Side-chain swaps in a nanobody against a carrier domain-containing protein

The starting design was a 115-residue nanobody, modelled with its CDR2 and CDR3 loops against a largely helical face of the target, a carrier domain-containing protein.

Target sequence: MDKAAFFAAIAEILEVDGSGLTGEENVRDIGNWDSLSVISFVAMVDSDLGRIVDGEKLKSAVTLNDLAAVAGL

Starting design: QLQLVESGGGLVQAGGSMRLSCAASRNIADLAVGWHRQAPGKQRELVAKIGLTRTYYADSVKGRFTISRDNTKNTVYLQMNSLKVEDTAVYYCAALNLDELRLYWGQGTQVTVSS

The predicted pose of the binder on its target:
């Protein structure tokens, strides 16, 4: 999965339009980053990418690029 | 540690109903829980999820499936109505501890919808 596909997946989780994402956006400015978004993100990383999310790293993530780093991209 | 055990799966005719249960080994009041499914040869897909205040359903199940939780029984349910052959899959529950942000999966329960 490349970063463009990753940003599209995050936009789908947030139920927003993913066009024009650069990776520098604050995830909480894009959409509703709550327990439903978080479980979908963690499940996607586990199920689709085969990786276990570091919870402390996720807690400190701010931007889409930070989420990509949490996912190991 | 959190253990999740799914139950309630089996064989059902199209148009029928079935309720899945996801029993947790601890209190679930602070958990987000989701139901996913995986059909043979396909990737695991989200079906429904329930957070602290909101629920979500995939478009393919909206109006037919209902997710609920009973915190007194440490159990999350998926009520499946108007079942279709394409709903045939292994159904997995997943729970996220919101303090640790750690995901736990159950072992899965098979749902087979026959025409």
């Amino acid at each position: 999965m490349d970063k463009a596909a990753f940003f599209a997946a995050i936009a789908e989780i947030l139920e927003v339009d993913g066009s024009g994402l650069t990776g520098e956006e604050n995830v909480r400015d894009i959409g509703n980053w709550d327990s439903l978004s978080v479980i979908s993100f963690v499940a996607m990383v586990d199920s689709d990418l085969g990786r276990i999310v570091d919870g402390e790293k996720l807690k400190s993530a701010v931007t889409l690029n930070d989420l990509a780093a949490v996912a190991g991209l | 540690q959190l253990q999740l055990v799914e139950s309630g799966g089996g064989l059902v005719q199209a148009g029928g109903s079935m309720r899945l249960s996801c029993a947790a080994s601890r209190n679930i009041a602070d958990l987000a829980v989701g139901w996913h499914r995986q059909a043979p040869g396909k990737q695991r897909e989200l079906v429904a999820k329930i957070g602290l205040t909101r629920t979500y359903y995939a478009d393919s199940v909206k109006g037919r499936f209902t997710i609920s939780r009973d915190n007194t029984k440490n159990t999350v349910y998926l009520q499946m109505n108007s079942l279709k052959v394409e709903d045939t899959a292994v159904y997995y529950c997943a729970a996220l501890n919101l303090d640790e942000l750690r995901l736990y999966w159950g072992q899965g329960t098979q749902v087979t919808v026959s025409s």

All structures and binding outcomes were computed, not measured. Numbering runs sequentially along each chain and follows no antibody scheme.

In CDR2, K49 hydrogen-bonded to target S40 and the backbone of target L36, R54 formed a salt bridge with target D34, and Y56 rested on target E15. In CDR3, L96 and L103 together covered target V38, I39, V42, A43 and D46, while L98 met target S35, and D99 and L101 reached target K59. A32 of CDR1 and framework W105 completed the interface. Each mutant was made from and compared with the reference, meaning the best design so far.

Predicted affinity for the K49R and L103I mutant fell sharply. Binder K49 had hydrogen-bonded to target L36 and S40, and binder L103 had lain along the helix from target I39 to D46. The bulkier arginine may have been unable to reproduce the lysine's bonds, but no reliable complex emerged and neither swap was tested alone.

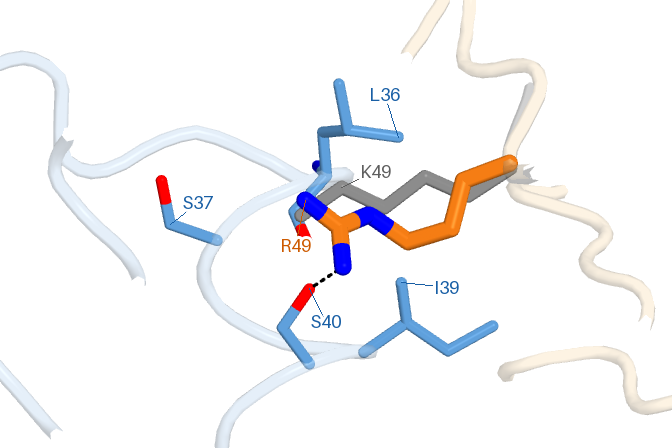
Binder K49R beside target L36, S37, I39 and S40, with the old side chain gray, the new one orange and target residues blue. Dashes in these pictures mark polar contacts in a single prediction; a bond that most other predictions lack is treated as absent in the text.

The R54L and A94G mutant was predicted to bind much less tightly than the reference. Binder R54 had paired with target D34 and leaned on target L36, whereas A94 in CDR3 only grazed target I39. Leucine removed a charge and glycine may have loosened the base of the loop, though the mutant could not be placed confidently enough to tell what mattered.

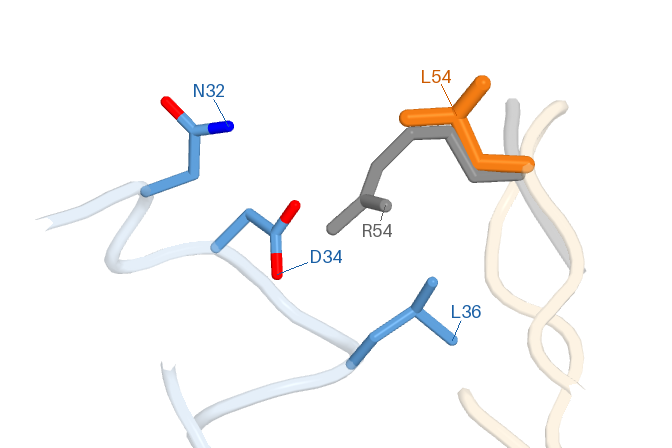
Binder R54L beside target N32, D34 and L36.

The L96Y mutant looked like a worse binder than the reference in the predictions. The binder's leucine had sat on a nonpolar patch formed by target V38, I39 and V42. Tyrosine's position was uncertain, but a large ring with a polar tip probably suited that patch less well than a compact aliphatic side chain.

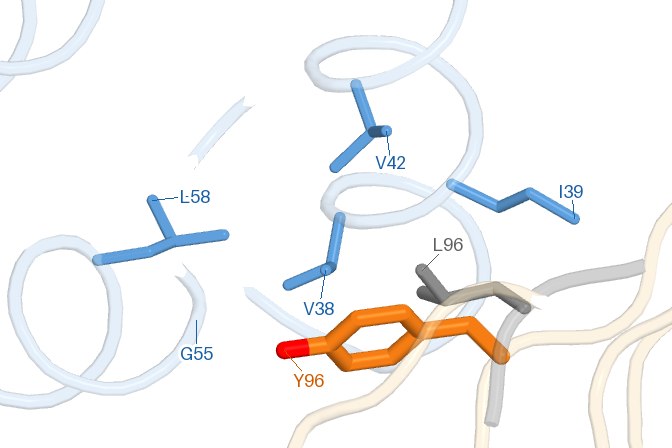
Binder L96Y among target V38, I39, V42, G55 and L58.

When R54H and D99M were introduced, predicted binding weakened. Binder R54 had bridged to target D34, and the backbone of binder D99 had hydrogen-bonded to target K59. A backbone bond can survive a change of side chain, and without a dependable model of the mutant the cause remained open.

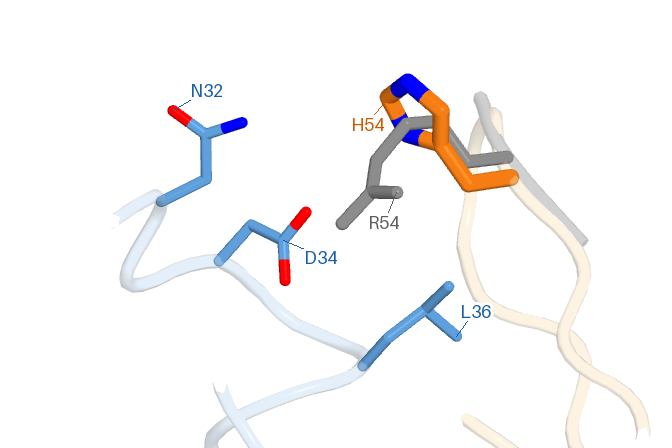
Binder R54H near target N32, D34 and L36.

Under L52Q and L103F, computed affinity moved steeply downward. L52 in CDR2 had only brushed target S35, while binder L103 had been seated on the target helix. An aromatic ring may have crowded that seat, but the swaps came together and the resulting arrangement was unresolved.

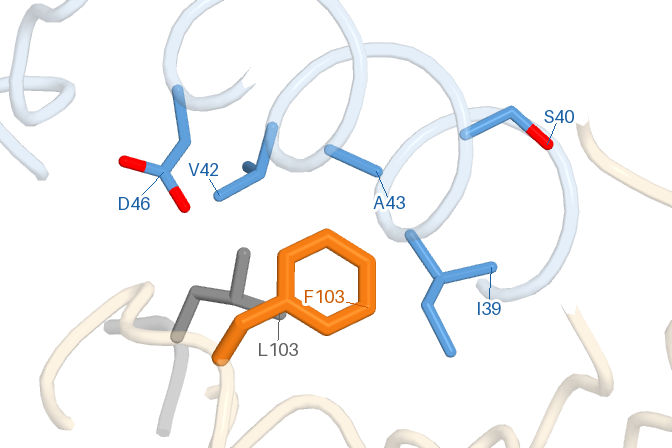
Binder L103F beside target I39, S40, V42, A43 and D46.

Predicted affinity for the G51H and Y56K mutant rose greatly, and it became the reference. Binder G51 had scarcely reached target S35 and L36; histidine lay against both and hydrogen-bonded to the serine. Where binder Y56 had simply rested on target E15, lysine formed a salt bridge with it and also touched target L36. Elsewhere, framework R44 met target S47 and binder A32 left target S35. Filling a gap and matching an acidic residue were both plausible benefits, but their shares could not be separated.

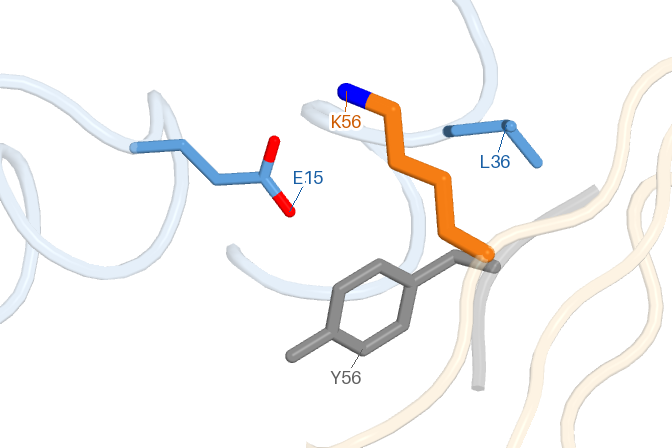
Binder Y56K beside target E15 and L36.

The K56Q and L103Y mutant was expected to bind far less tightly than this new reference. Glutamine could not keep binder K56's salt bridge to target E15, and tyrosine put a ring where binder L103 had met target V42, A43 and D46. No trustworthy pose was obtained, although a second large loss involving an aromatic residue at binder position 103 suggested limited room there.

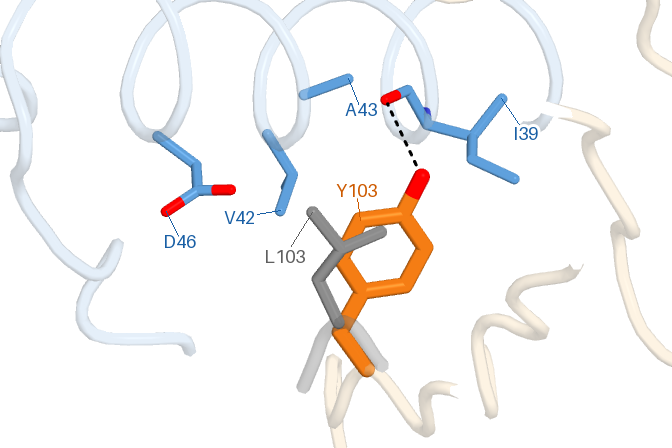
Binder L103Y near target I39, V42, A43 and D46.

As modelled, the I50W mutant looked like a much poorer binder than the reference. At this CDR2 position, both side chains only skimmed target L36. However, binder D99 and L101 lost their hold on target K59, while binder K49 and L98 picked up target I39 and V38, respectively. The bulky tryptophan may therefore have acted indirectly, shifting how the loops sat.

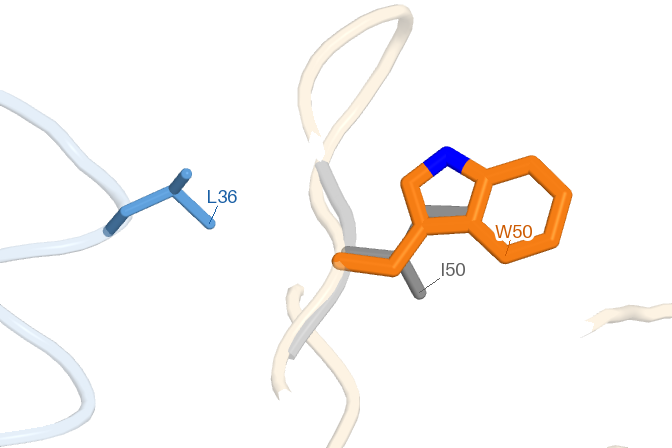
Binder I50W near target L36.

When V33N was introduced, predicted binding was essentially unchanged, and the swap was not kept. Valine and asparagine at this CDR1 position each made only glancing contact with target I39, which may explain the tolerance. Binder K49 gained contact with that same isoleucine to no evident benefit.

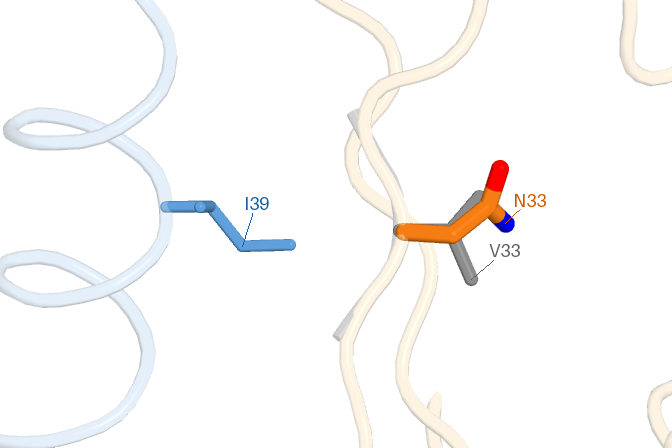
Binder V33N near target I39.

Under K56E, modelled affinity declined. The binder's side chain still lay against target L36, but the salt bridge gave way to a negative charge close to target E15 and D34. Repulsion was the likely cause, and a new contact between binder H36 and target A43 did not make up for the swap.

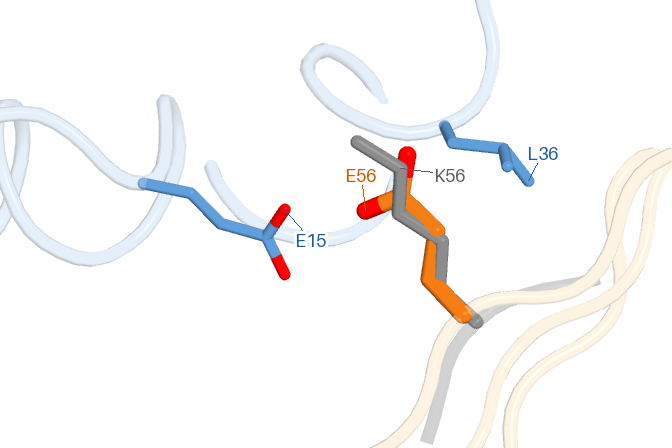
Binder K56E beside target E15 and L36.

Predicted affinity for the A32M and I50V mutant dropped a long way. Binder A32 had sat against target I39, and binder I50 had hardly touched target L36. Methionine may have been too long for the alanine's space, or valine may have supported CDR2 less well; the complex was too uncertain to decide.

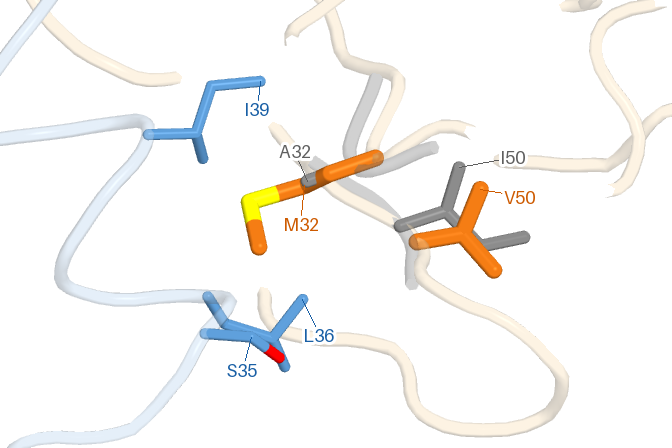
Binder A32M and I50V with target S35, L36 and I39.

The R54Q and L101G mutant was computed to bind much more weakly than the reference. Binder R54 had been hydrogen-bonded to target S35 and resting on target L36, whereas glutamine barely reached the surface. Binder L101 had covered target G55, L58 and K59, and glycine left almost none of that contact. Binder L98 also lost target S35, and binder L103 traded target D46 for I39. Removing nonpolar bulk from CDR3 plausibly contributed, although it was not tested separately.

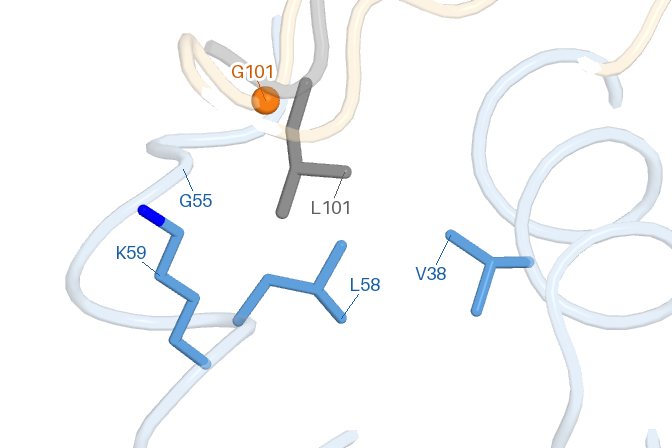
Binder L101G among target V38, G55, L58 and K59.

The E100T mutant looked like a better binder in the predictions and became the reference. Both glutamate and threonine at this CDR3 position merely grazed target G55, so the contacts did not explain the gain.

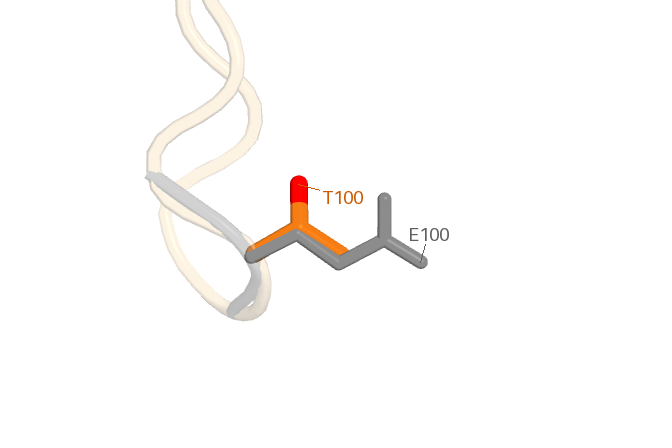
Binder E100T, with no target residue close enough to be drawn.

When L31W and L101M were introduced, predicted binding improved, and both were carried forward. Neither residue at CDR1 position 31 held a steady contact with the target. Binder M101 kept leucine's contacts with target G55, L58 and K59 and extended to target V38. Its longer, flexible chain may have fitted better between the two helices, but an indirect effect of the tryptophan could not be excluded.

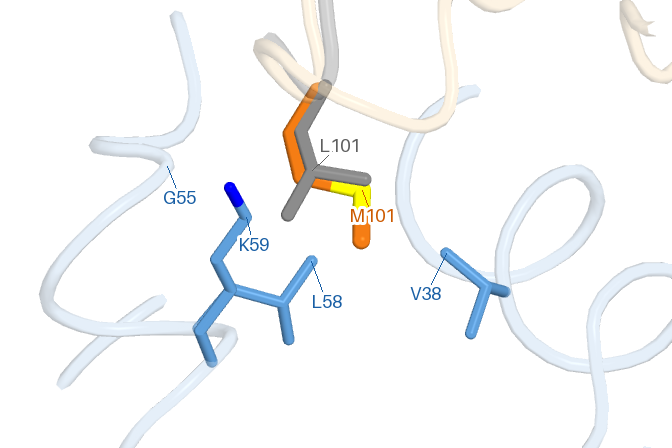
Binder L101M among target V38, G55, L58 and K59.

Under T55F, computed affinity hardly moved, and the reference stood. Like threonine, phenylalanine at this CDR2 position only brushed target L36, so the added ring apparently found little to grip. Binder H51 lost its packing against that leucine without a clear cost.

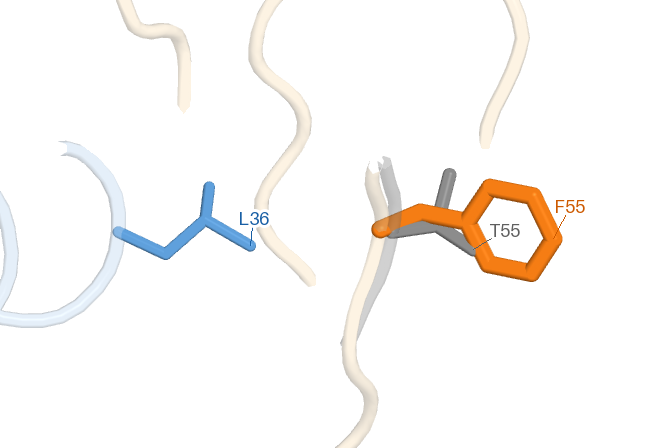
Binder T55F near target L36.

Predicted affinity for the V33S and R54F mutant stayed about the same, and neither swap was kept. Binder position 33 remained at the fringe of target I39. Binder R54 had offered a salt bridge to target D34, a hydrogen bond to target S35 and packing on target L36, while phenylalanine only skimmed the leucine. Unless the serine swap compensated, the arginine's interactions mattered less in this reference than their appearance suggested.

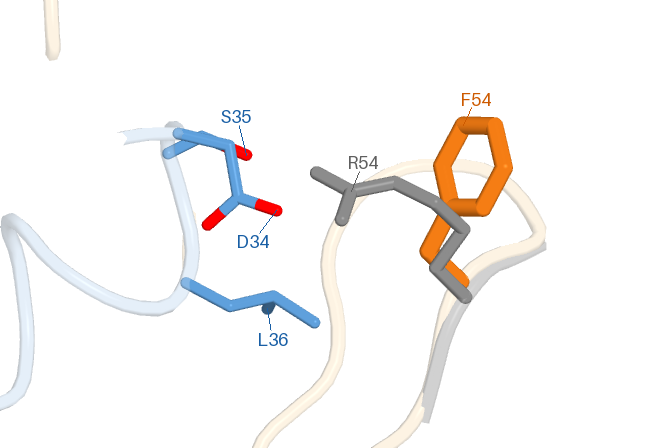
Binder R54F beside target D34, S35 and L36.

The K56H and L103I mutant was predicted to bind about as tightly as the reference, which was retained. Binder I103 preserved the contacts with target V42, A43 and D46. Binder H56 touched target E15 without a salt bridge, binder D59 brought a like charge near that glutamate, and binder R44 left target S47. The tolerance of isoleucine pointed toward K49R as the cause of the first mutant's loss, though the backgrounds differed.

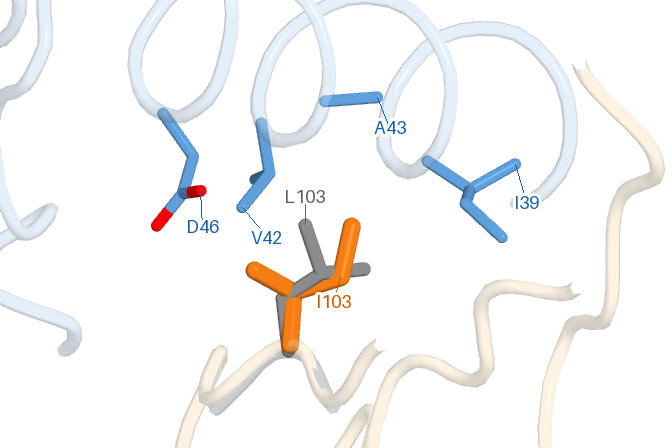
Binder L103I beside target I39, V42, A43 and D46.

The best design overall carried L31W, G51H, Y56K, E100T and L101M. It had a confidently modelled interface and was predicted to bind far better than the start.

Final design: QLQLVESGGGLVQAGGSMRLSCAASRNIADWAVGWHRQAPGKQRELVAKIHLTRTKYADSVKGRFTISRDNTKNTVYLQMNSLKVEDTAVYYCAALNLDTMRLYWGQGTQVTVSS

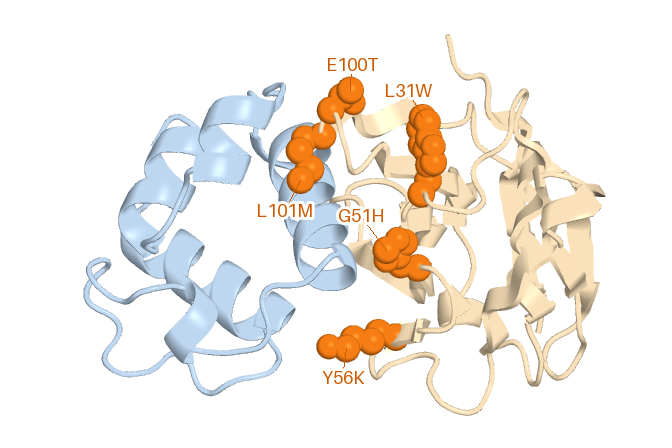
The final complex, with the target pale blue, the binder pale orange and side chains that differ from the start as orange spheres.

Taken together, the predictions favored aliphatic CDR3 side chains over the target surface around V38, I39, V42, A43 and L58. On the binder, that meant leucine at 96, methionine or leucine at 101, and leucine or isoleucine at 103. Threonine was preferred to glutamate at binder position 100 for no visible reason. Binder L98 and W105 also contacted the target but were never varied.

Around target E15, D34, S35, L36 and S40, the predictions favored CDR2 side chains that could both pack and make polar bonds: lysine at 49, and histidine at 51 together with lysine at 56. The salt bridges from binder positions 54 and 56 each appeared replaceable in some combinations, and binder positions 33 and 55 were tolerant. The clearest things to avoid on the binder were a negative charge at 56, tryptophan at 50 and tyrosine at 96. Paired swaps argued more tentatively against aromatic rings at 103, arginine at 49, methionine at 32 and glycine at 101.